# Design review: a minibinder against a BolA family regulator

The target was a BolA family transcriptional regulator from Hahellaceae.

Target sequence, possibly one domain of the protein: MNLNQLKARQDELQHINIITNEGDIYLVEAAFADHTELLVNDNGSPRTYAGVYHVKESLESLRIPAYKLVFDSPYEEI

Starting binder sequence: HKSIIEVEARGNKSALEMYNFLRRRVEKAMKEKGLEEDEEKITESAFYLALFVRGKISLKKLLENVSGFNPEMREIVIKVLLDLIKSQ

Backbone model:
Amino acid sequence: MNLNQLKARQDELQHINIITNEGDIYLVEAAFADHTELLVNDNGSPRTYAGVYHVKESLESLRIPAYKLVFDSPYEEI
Amino acid sequence: HKSIIEVEARGNKSALEMYNFLRRRVEKAMKEKGLEEDEEKITESAFYLALFVRGKISLKKLLENVSGFNPEMREIVIKVLLDLIKSQ
Repeated sequence: MNLNQLKARQDELQHINIITNEGDIYLVEAAFADHTELLVNDNGSPRTYAGVYHVKESLESLRIPAYKLVFDSPYEEI
Repeated sequence: HKSIIEVEARGNKSALEMYNFLRRRVEKAMKEKGLEEDEEKITESAFYLALFVRGKISLKKLLENVSGFNPEMREIVIKVLLDLIKSQ
């Protein structure tokens, strides 16, 4: 989903996942009751951020109930 | 208004264990300085410190991530970092 779609559906949100494995690139997932959706640009590519602050700044106008900071690792395909 | 902030590891138990250890150290350092509790800053500080200690980010990147913190919280992050270095 893109940012405009997220804004339109923000009342359905359970939380936002802020995900990194290398610590220099962050991805965002919108978590709903039964699924998660990756935040993407209008062209469908993953939307990336340089840090947690940038994610929170990008979403500051939304009513985000919770954030989860997620340690993701290329070595933990479990 | 602040959102609730939590930390999760997707099967990475060692990252979560390091985070929890560092979180306790951040909380202790804040208490020793008489700083008011700030759950968001405690969580973010411990998260960034865990990334640094695990070799995922550089010292420069750690300092950039906390550059927006108030000076007292930046001091806490640096104190915890120095204490870890001294502990060998």

All structures and binding effects here were predicted from computer models of the interface, and none was measured.

## N12S

The binder's loop residue N12, which only grazed target F71, became serine. The mutant's predicted grip was tighter than before, and it became the baseline. S12 hydrogen-bonded to target E76, binder R54 formed a salt bridge with the same glutamate, and binder R10 gained a backbone hydrogen bond with target S73. In this background, serine may have helped the loop settle against the target.

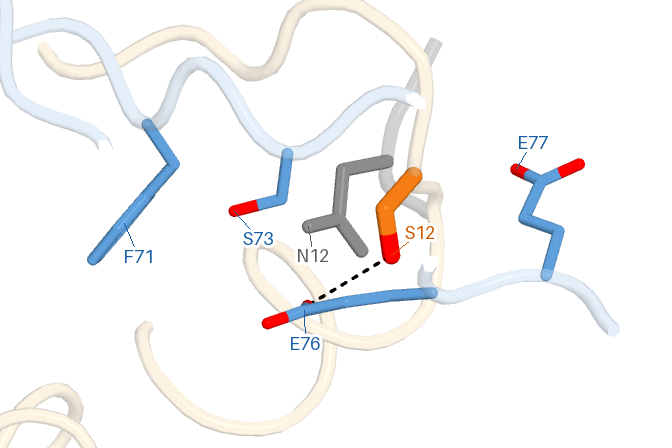
N12S, with the old side chain in gray, the new one in orange, and target F71, S73, E76 and E77 in blue. Dashes in these pictures mark polar contacts in a single prediction; the text follows the consensus of the predictions, so the two can differ.

## V7I and Y48D

Binder V7, on the strand, touched target F71, while Y48, on helix 2, lay against target V52. The double mutant's affinity was estimated to be lower than the baseline's, and it was dropped. I7 reached target L69 as well as F71, but D48 merely brushed target Y26. Replacing an aromatic contact with a charge plausibly did the damage, though the changes were not tested separately.

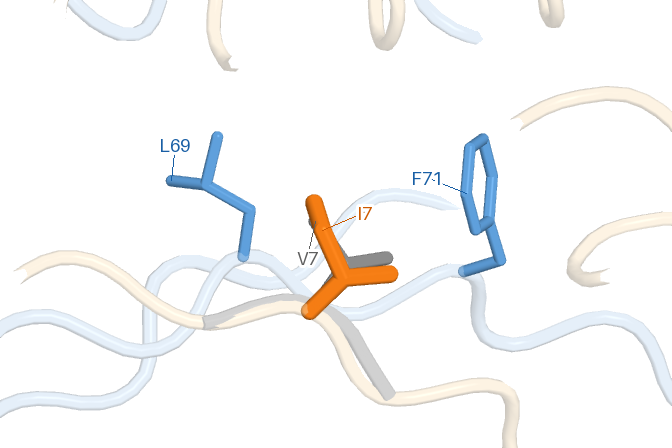
V7I beside target L69 and F71.

## A15M

Binder A15, on helix 1, rested on target F71. Methionine pushed predicted binding upward and was kept. M15 still contacted F71, and nearby binder S12 gained a backbone hydrogen bond with target S73, although the salt bridge to target E76 disappeared. The longer, flexible side chain probably filled the space beside the ring better.

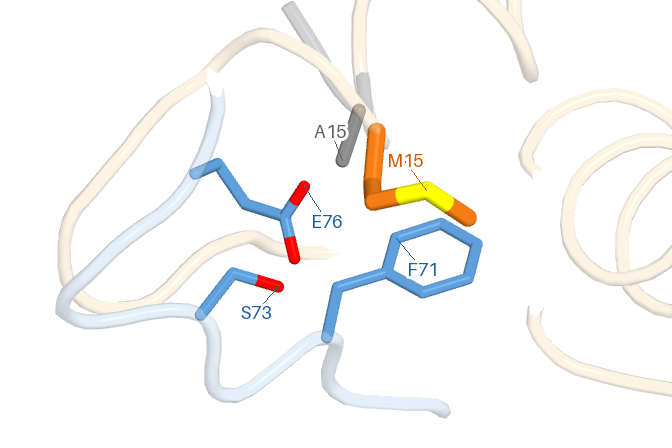
A15M with target F71, S73 and E76.

## E6T

Binder E6 paired through its backbone with target Y67 and L69. With E6T, the modelled hold on the target tightened, and the change joined the baseline. The contacts stayed the same and did not explain the gain. Threonine's preference for β-strands may have steadied the pairing.

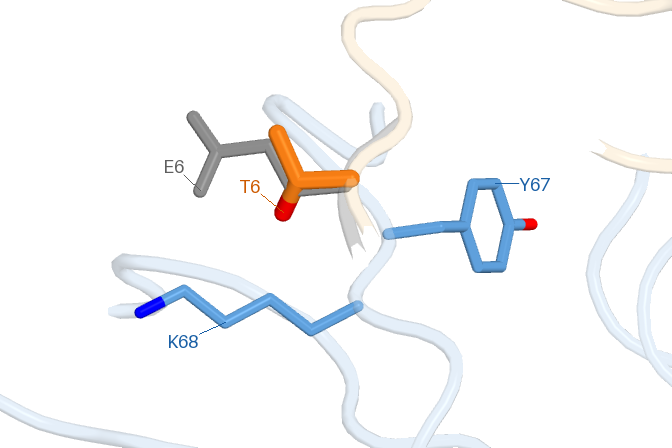
E6T alongside target Y67 and K68.

## L16W

Binder L16, on helix 1, made only glancing contact with target F71. Computed binding worsened with tryptophan, so leucine stayed. W16 found no stable partner on the target, and binder S12 lost its backbone bond to target S73. The bulky ring may have displaced its neighbors while contributing nothing itself.

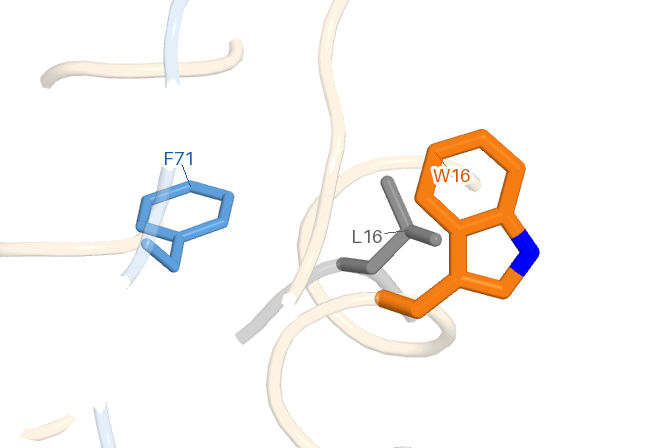
L16W near target F71.

## M15Y and E40Q

Binder M15 sat against target F71, and E40, on helix 2, formed a salt bridge with target K56. This mutant's predicted grip was looser, and neither change was kept. Y15 touched target F71 and S73, while Q40 reduced the salt bridge to a hydrogen bond. Either an ill-fitting rigid ring or the lost charge could have been responsible.

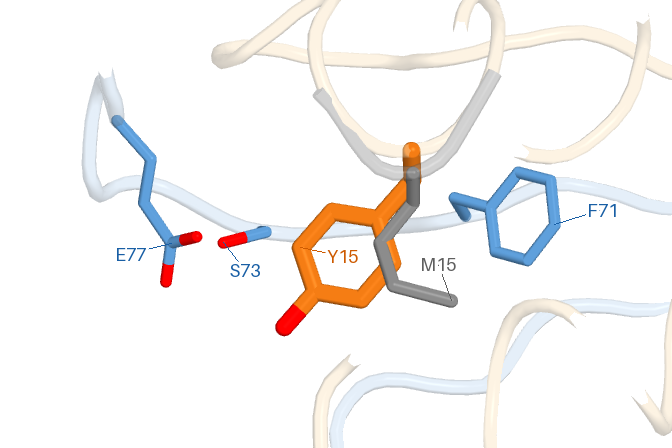
M15Y with target F71, S73 and E77.

## I57R

The binder's loop residue I57 leaned on target G23. With arginine there, estimated affinity was close to that of the baseline, which stood. R57 hydrogen-bonded to target T20 and the backbone of N21, and formed a salt bridge with D24. The cost of stripping water from these polar groups may have cancelled the benefit of pairing them.

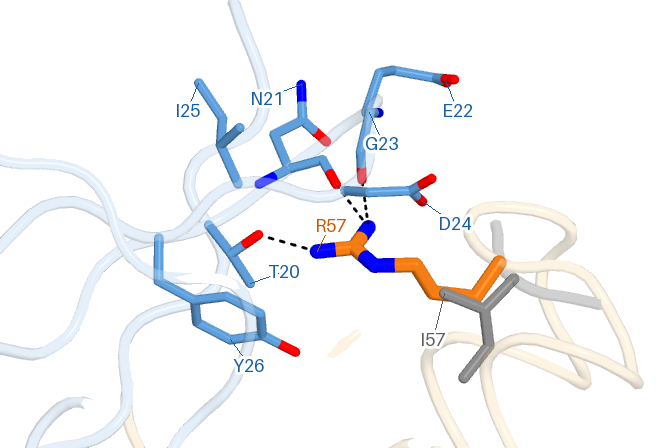
I57R and the target stretch from T20 through Y26.

## E8S

Binder E8 made a salt bridge with target K68 and backbone hydrogen bonds with L69 and F71. Serine moved predicted binding essentially nowhere and was not adopted. S8 gave up the salt bridge but preserved the backbone bonds, suggesting that strand pairing mattered more here than the negative charge.

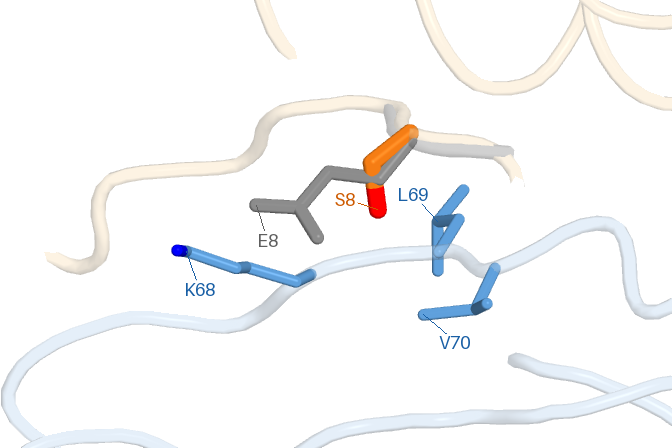
E8S opposite target K68, L69 and V70.

## F47V and Y48I

On the binder's helix 2, F47 contacted target T20, Y26, L69 and F71, while Y48 lay against target V52 and hydrogen-bonded to its backbone. With both changes, the modelled hold loosened sharply, and the mutant was discarded. V47 reached only L69 and F71, and I48 had no lasting target contact. The smaller side chains apparently could not cover the same surface, although each one's share of the loss was unresolved.

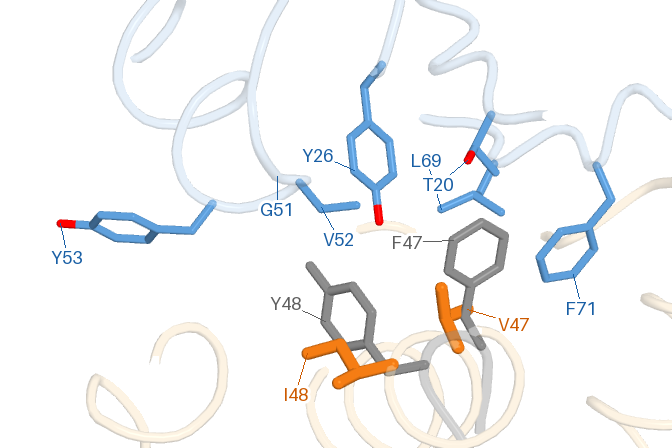
F47V and Y48I with target T20, Y26, G51, V52, Y53, L69 and F71.

## M15I

Binder M15, in contact with target F71, became isoleucine. Binding was predicted to worsen, and methionine remained. I15 still touched F71, but the backbone bond between binder S12 and target S73 was lost, as was a salt bridge from binder K56 to target E22. Taken with the alanine and tyrosine mutants, this suggested that a long, unbranched side chain fitted best.

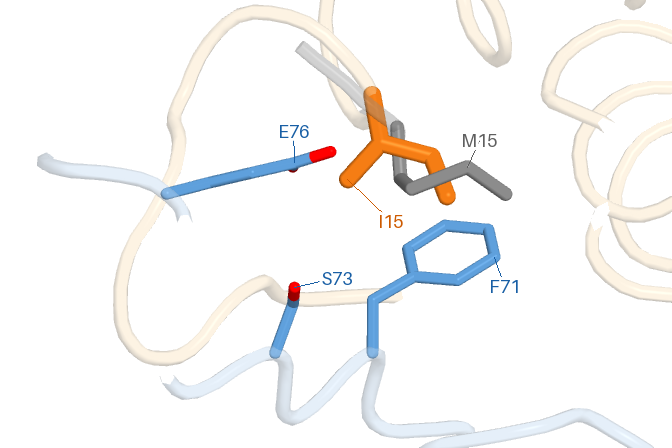
M15I beside target F71, S73 and E76.

## E8K

This change reversed the charge of binder E8, the salt-bridge partner of target K68. The mutant's computed grip was looser than before, so it was set aside. K8 retained the backbone pairing and touched target K68 and V70, but brought two positive charges together. Since serine had been tolerated, repulsion was a likelier cause than the missing salt bridge.

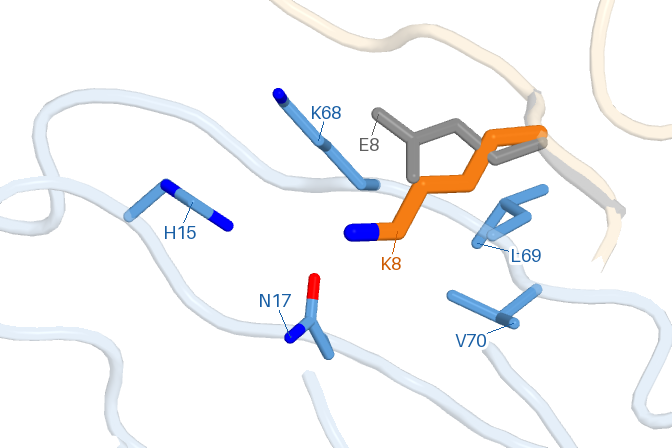
E8K with target H15, N17, K68, L69 and V70.

## I57L

Binder I57, next to target G23, was exchanged for its isomer leucine. Affinity was estimated to be near the baseline's, and isoleucine was retained. L57 made the same contact with G23 while neighboring contacts shifted, so the position of the branch seemed unimportant.

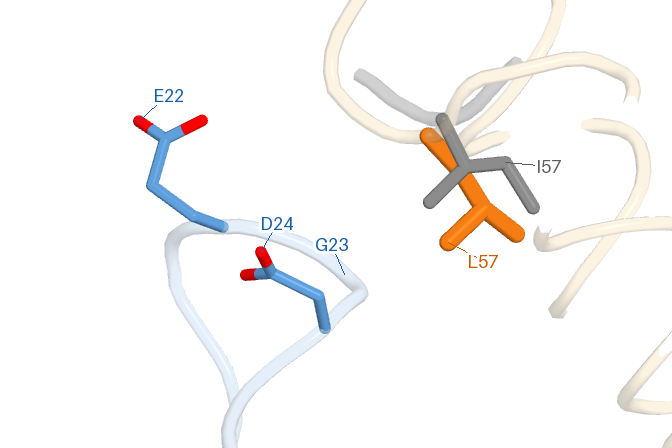
I57L near target E22, G23 and D24.

## R10D

At the end of the binder's strand, R10 lay across target I19, V70 and D72, formed a salt bridge with E29, and paired with the backbone of F71 and S73. Aspartate drove predicted binding steeply downward and was rejected. The mutant could not be placed reliably on the target, leaving its contacts unknown. A short acidic side chain would probably forfeit arginine's packing and repel target E29 and D72.

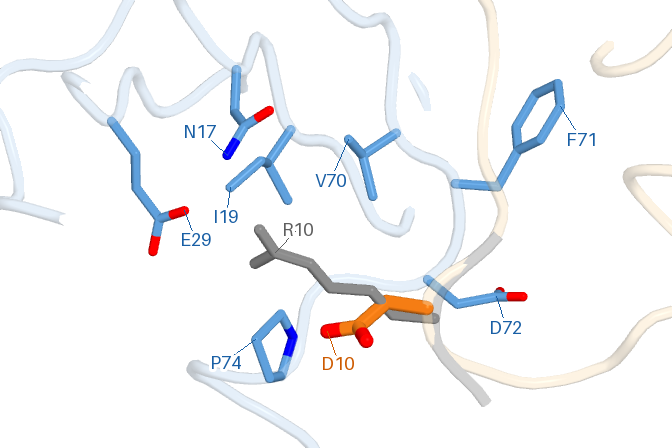
R10D with target N17, I19, E29, V70, F71, D72 and P74.

## E8G and G11Y

Binder E8 paired with the target's strand and its K68 side chain, while loop residue G11 scarcely reached target S73. With these changes, the predicted hold loosened, and the baseline stood. G8 kept its backbone bonds and Y11 contacted target D72, S73 and P74, but binder R10 and S12 both lost their backbone bonds to S73. Glycine may have made the strand too flexible, or tyrosine may have distorted the loop.

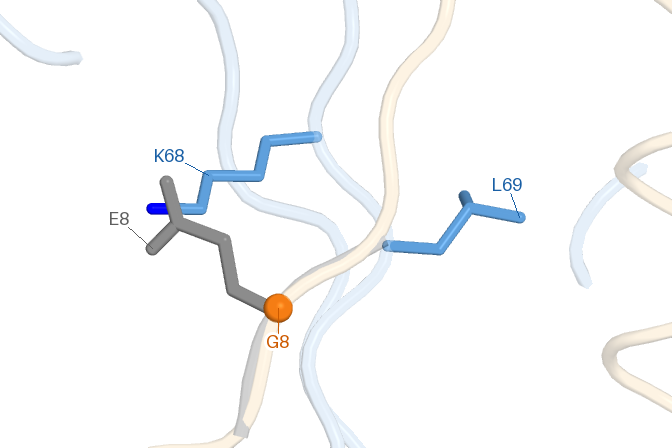
E8G opposite target K68 and L69.

## S12N

Binder S12, which touched target E76 and bonded to the backbone of S73, was returned to asparagine. Computed binding held about level, and serine stayed. N12 lost the E76 contact but kept the backbone bond. That bond had appeared with A15M, so methionine may have made the loop less dependent on serine.

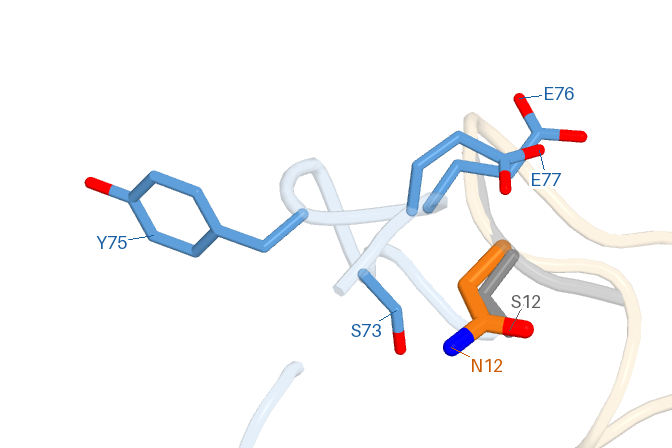
S12N with target S73, Y75, E76 and E77.

## I5W and R23L

Binder I5, on the strand, touched target L69, whereas R23, on helix 1, had no consistent target contact. The mutant's predicted grip was tighter, and both changes entered the baseline. W5 spread across target I18, V52, K56, Y67 and L69, and binder I4 gained a backbone bond with target P65. L23 remained off the interface. Tryptophan filling a largely hydrophobic patch was the likelier explanation, but an indirect contribution from R23L could not be excluded.

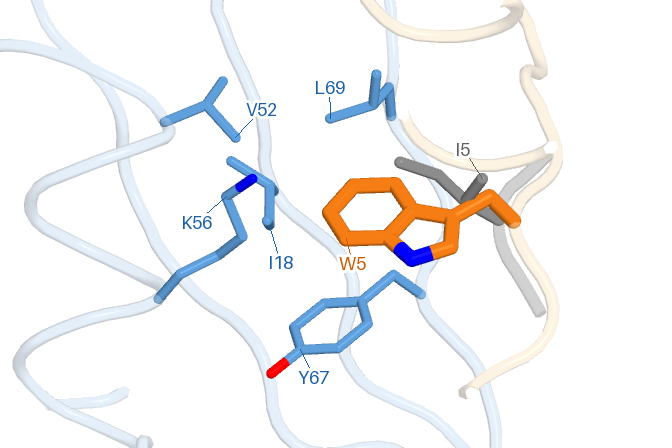
I5W among target I18, V52, K56, Y67 and L69.

## I57M

Binder I57, still resting on target G23, became methionine. Estimated affinity was similar to the baseline's, and the change was not carried forward. M57 also lay against G23. Like the arginine and leucine mutants, this one pointed to a permissive loop position.

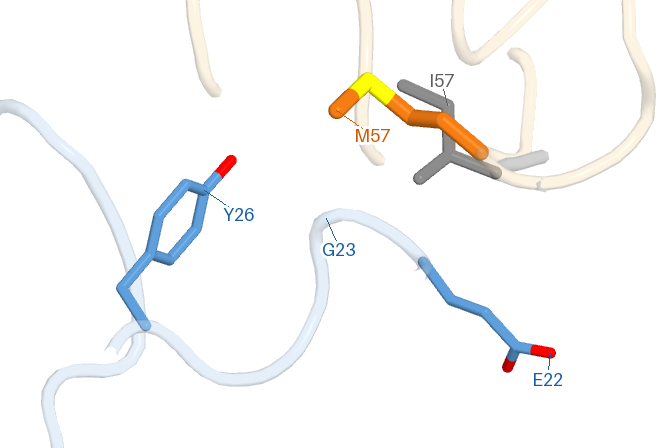
I57M beside target E22, G23 and Y26.

## A50T

Binder A50, on helix 2, was in marginal contact with target F71. Threonine left predicted binding basically where it was, so alanine remained. T50 made fuller contact with F71, but binder V7 lost target L69, and binder R10 lost target I19 and D72. These shifts may have offset one another.

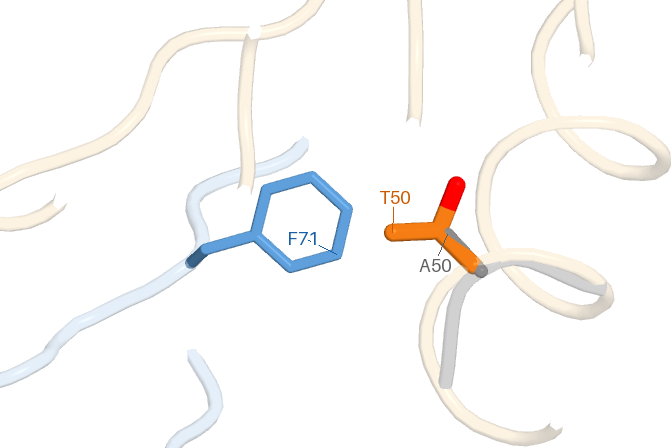
A50T next to target F71.

## A9S

Binder A9, on the strand, only skimmed target F71. With A9S, the modelled hold loosened, and the mutant was dropped. S9 contacted F71 and binder E44 gained contact with target V52, so the contacts did not account for the loss. A hydroxyl may have been poorly accommodated in these nonpolar surroundings.

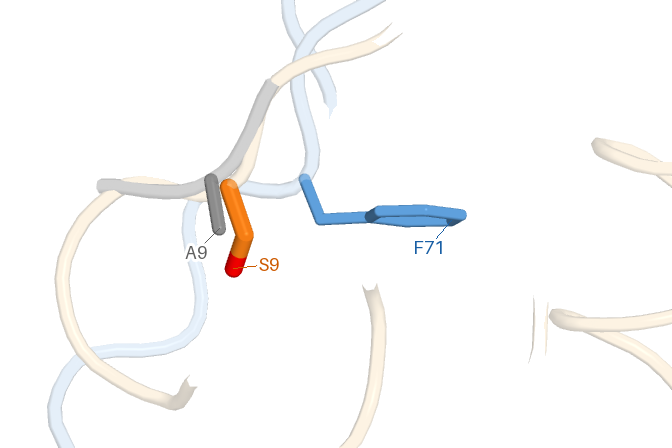
A9S beside target F71.

## The resulting design: I5W, E6T, N12S, A15M and R23L

The best design overall was the baseline established by I5W and R23L, which also carried N12S, A15M and E6T. It was predicted to bind far better than the starting design, and its interface was modelled with confidence.

Final binder sequence: HKSIWTVEARGSKSMLEMYNFLLRRVEKAMKEKGLEEDEEKITESAFYLALFVRGKISLKKLLENVSGFNPEMREIVIKVLLDLIKSQ

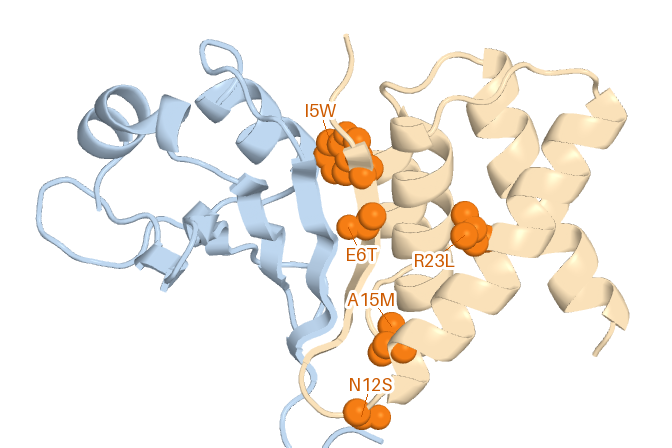
The final complex, with the target in pale blue, the binder in pale orange, and side chains that differ from the start as orange spheres.

## What this target wants from a binder

The predictions favored a binder strand, spanning positions 4 to 10, paired backbone to backbone with the target from P65 to S73. Along it, they favored strand-forming threonine at 6 and arginine at 10, whose long side chain combined packing with a salt bridge to target E29. A large aromatic at 5 appeared to suit the patch around target I18, V52 and L69, although it was tested only alongside R23L.

Target F71 was the center of the hydrophobic contact, surrounded by binder V7, M15, Y19, F47 and L51. The models preferred flexible methionine at 15 and retention of the aromatic pair at 47 and 48. Binder E40 and E44 supplied acidic partners for target K56, though their individual value was not established. Binder position 57 tolerated every replacement tried, 50 accepted threonine, 8 accepted serine, and 12 took either serine or asparagine in the later baseline.

The predictions argued most strongly against aspartate at binder position 10 and against shrinking 47 and 48 together. They also disfavored lysine at 8 beside target K68, serine at 9, isoleucine at 15 and tryptophan at 16. Added contacts alone were a poor guide, since several mutants gained them with no predicted benefit.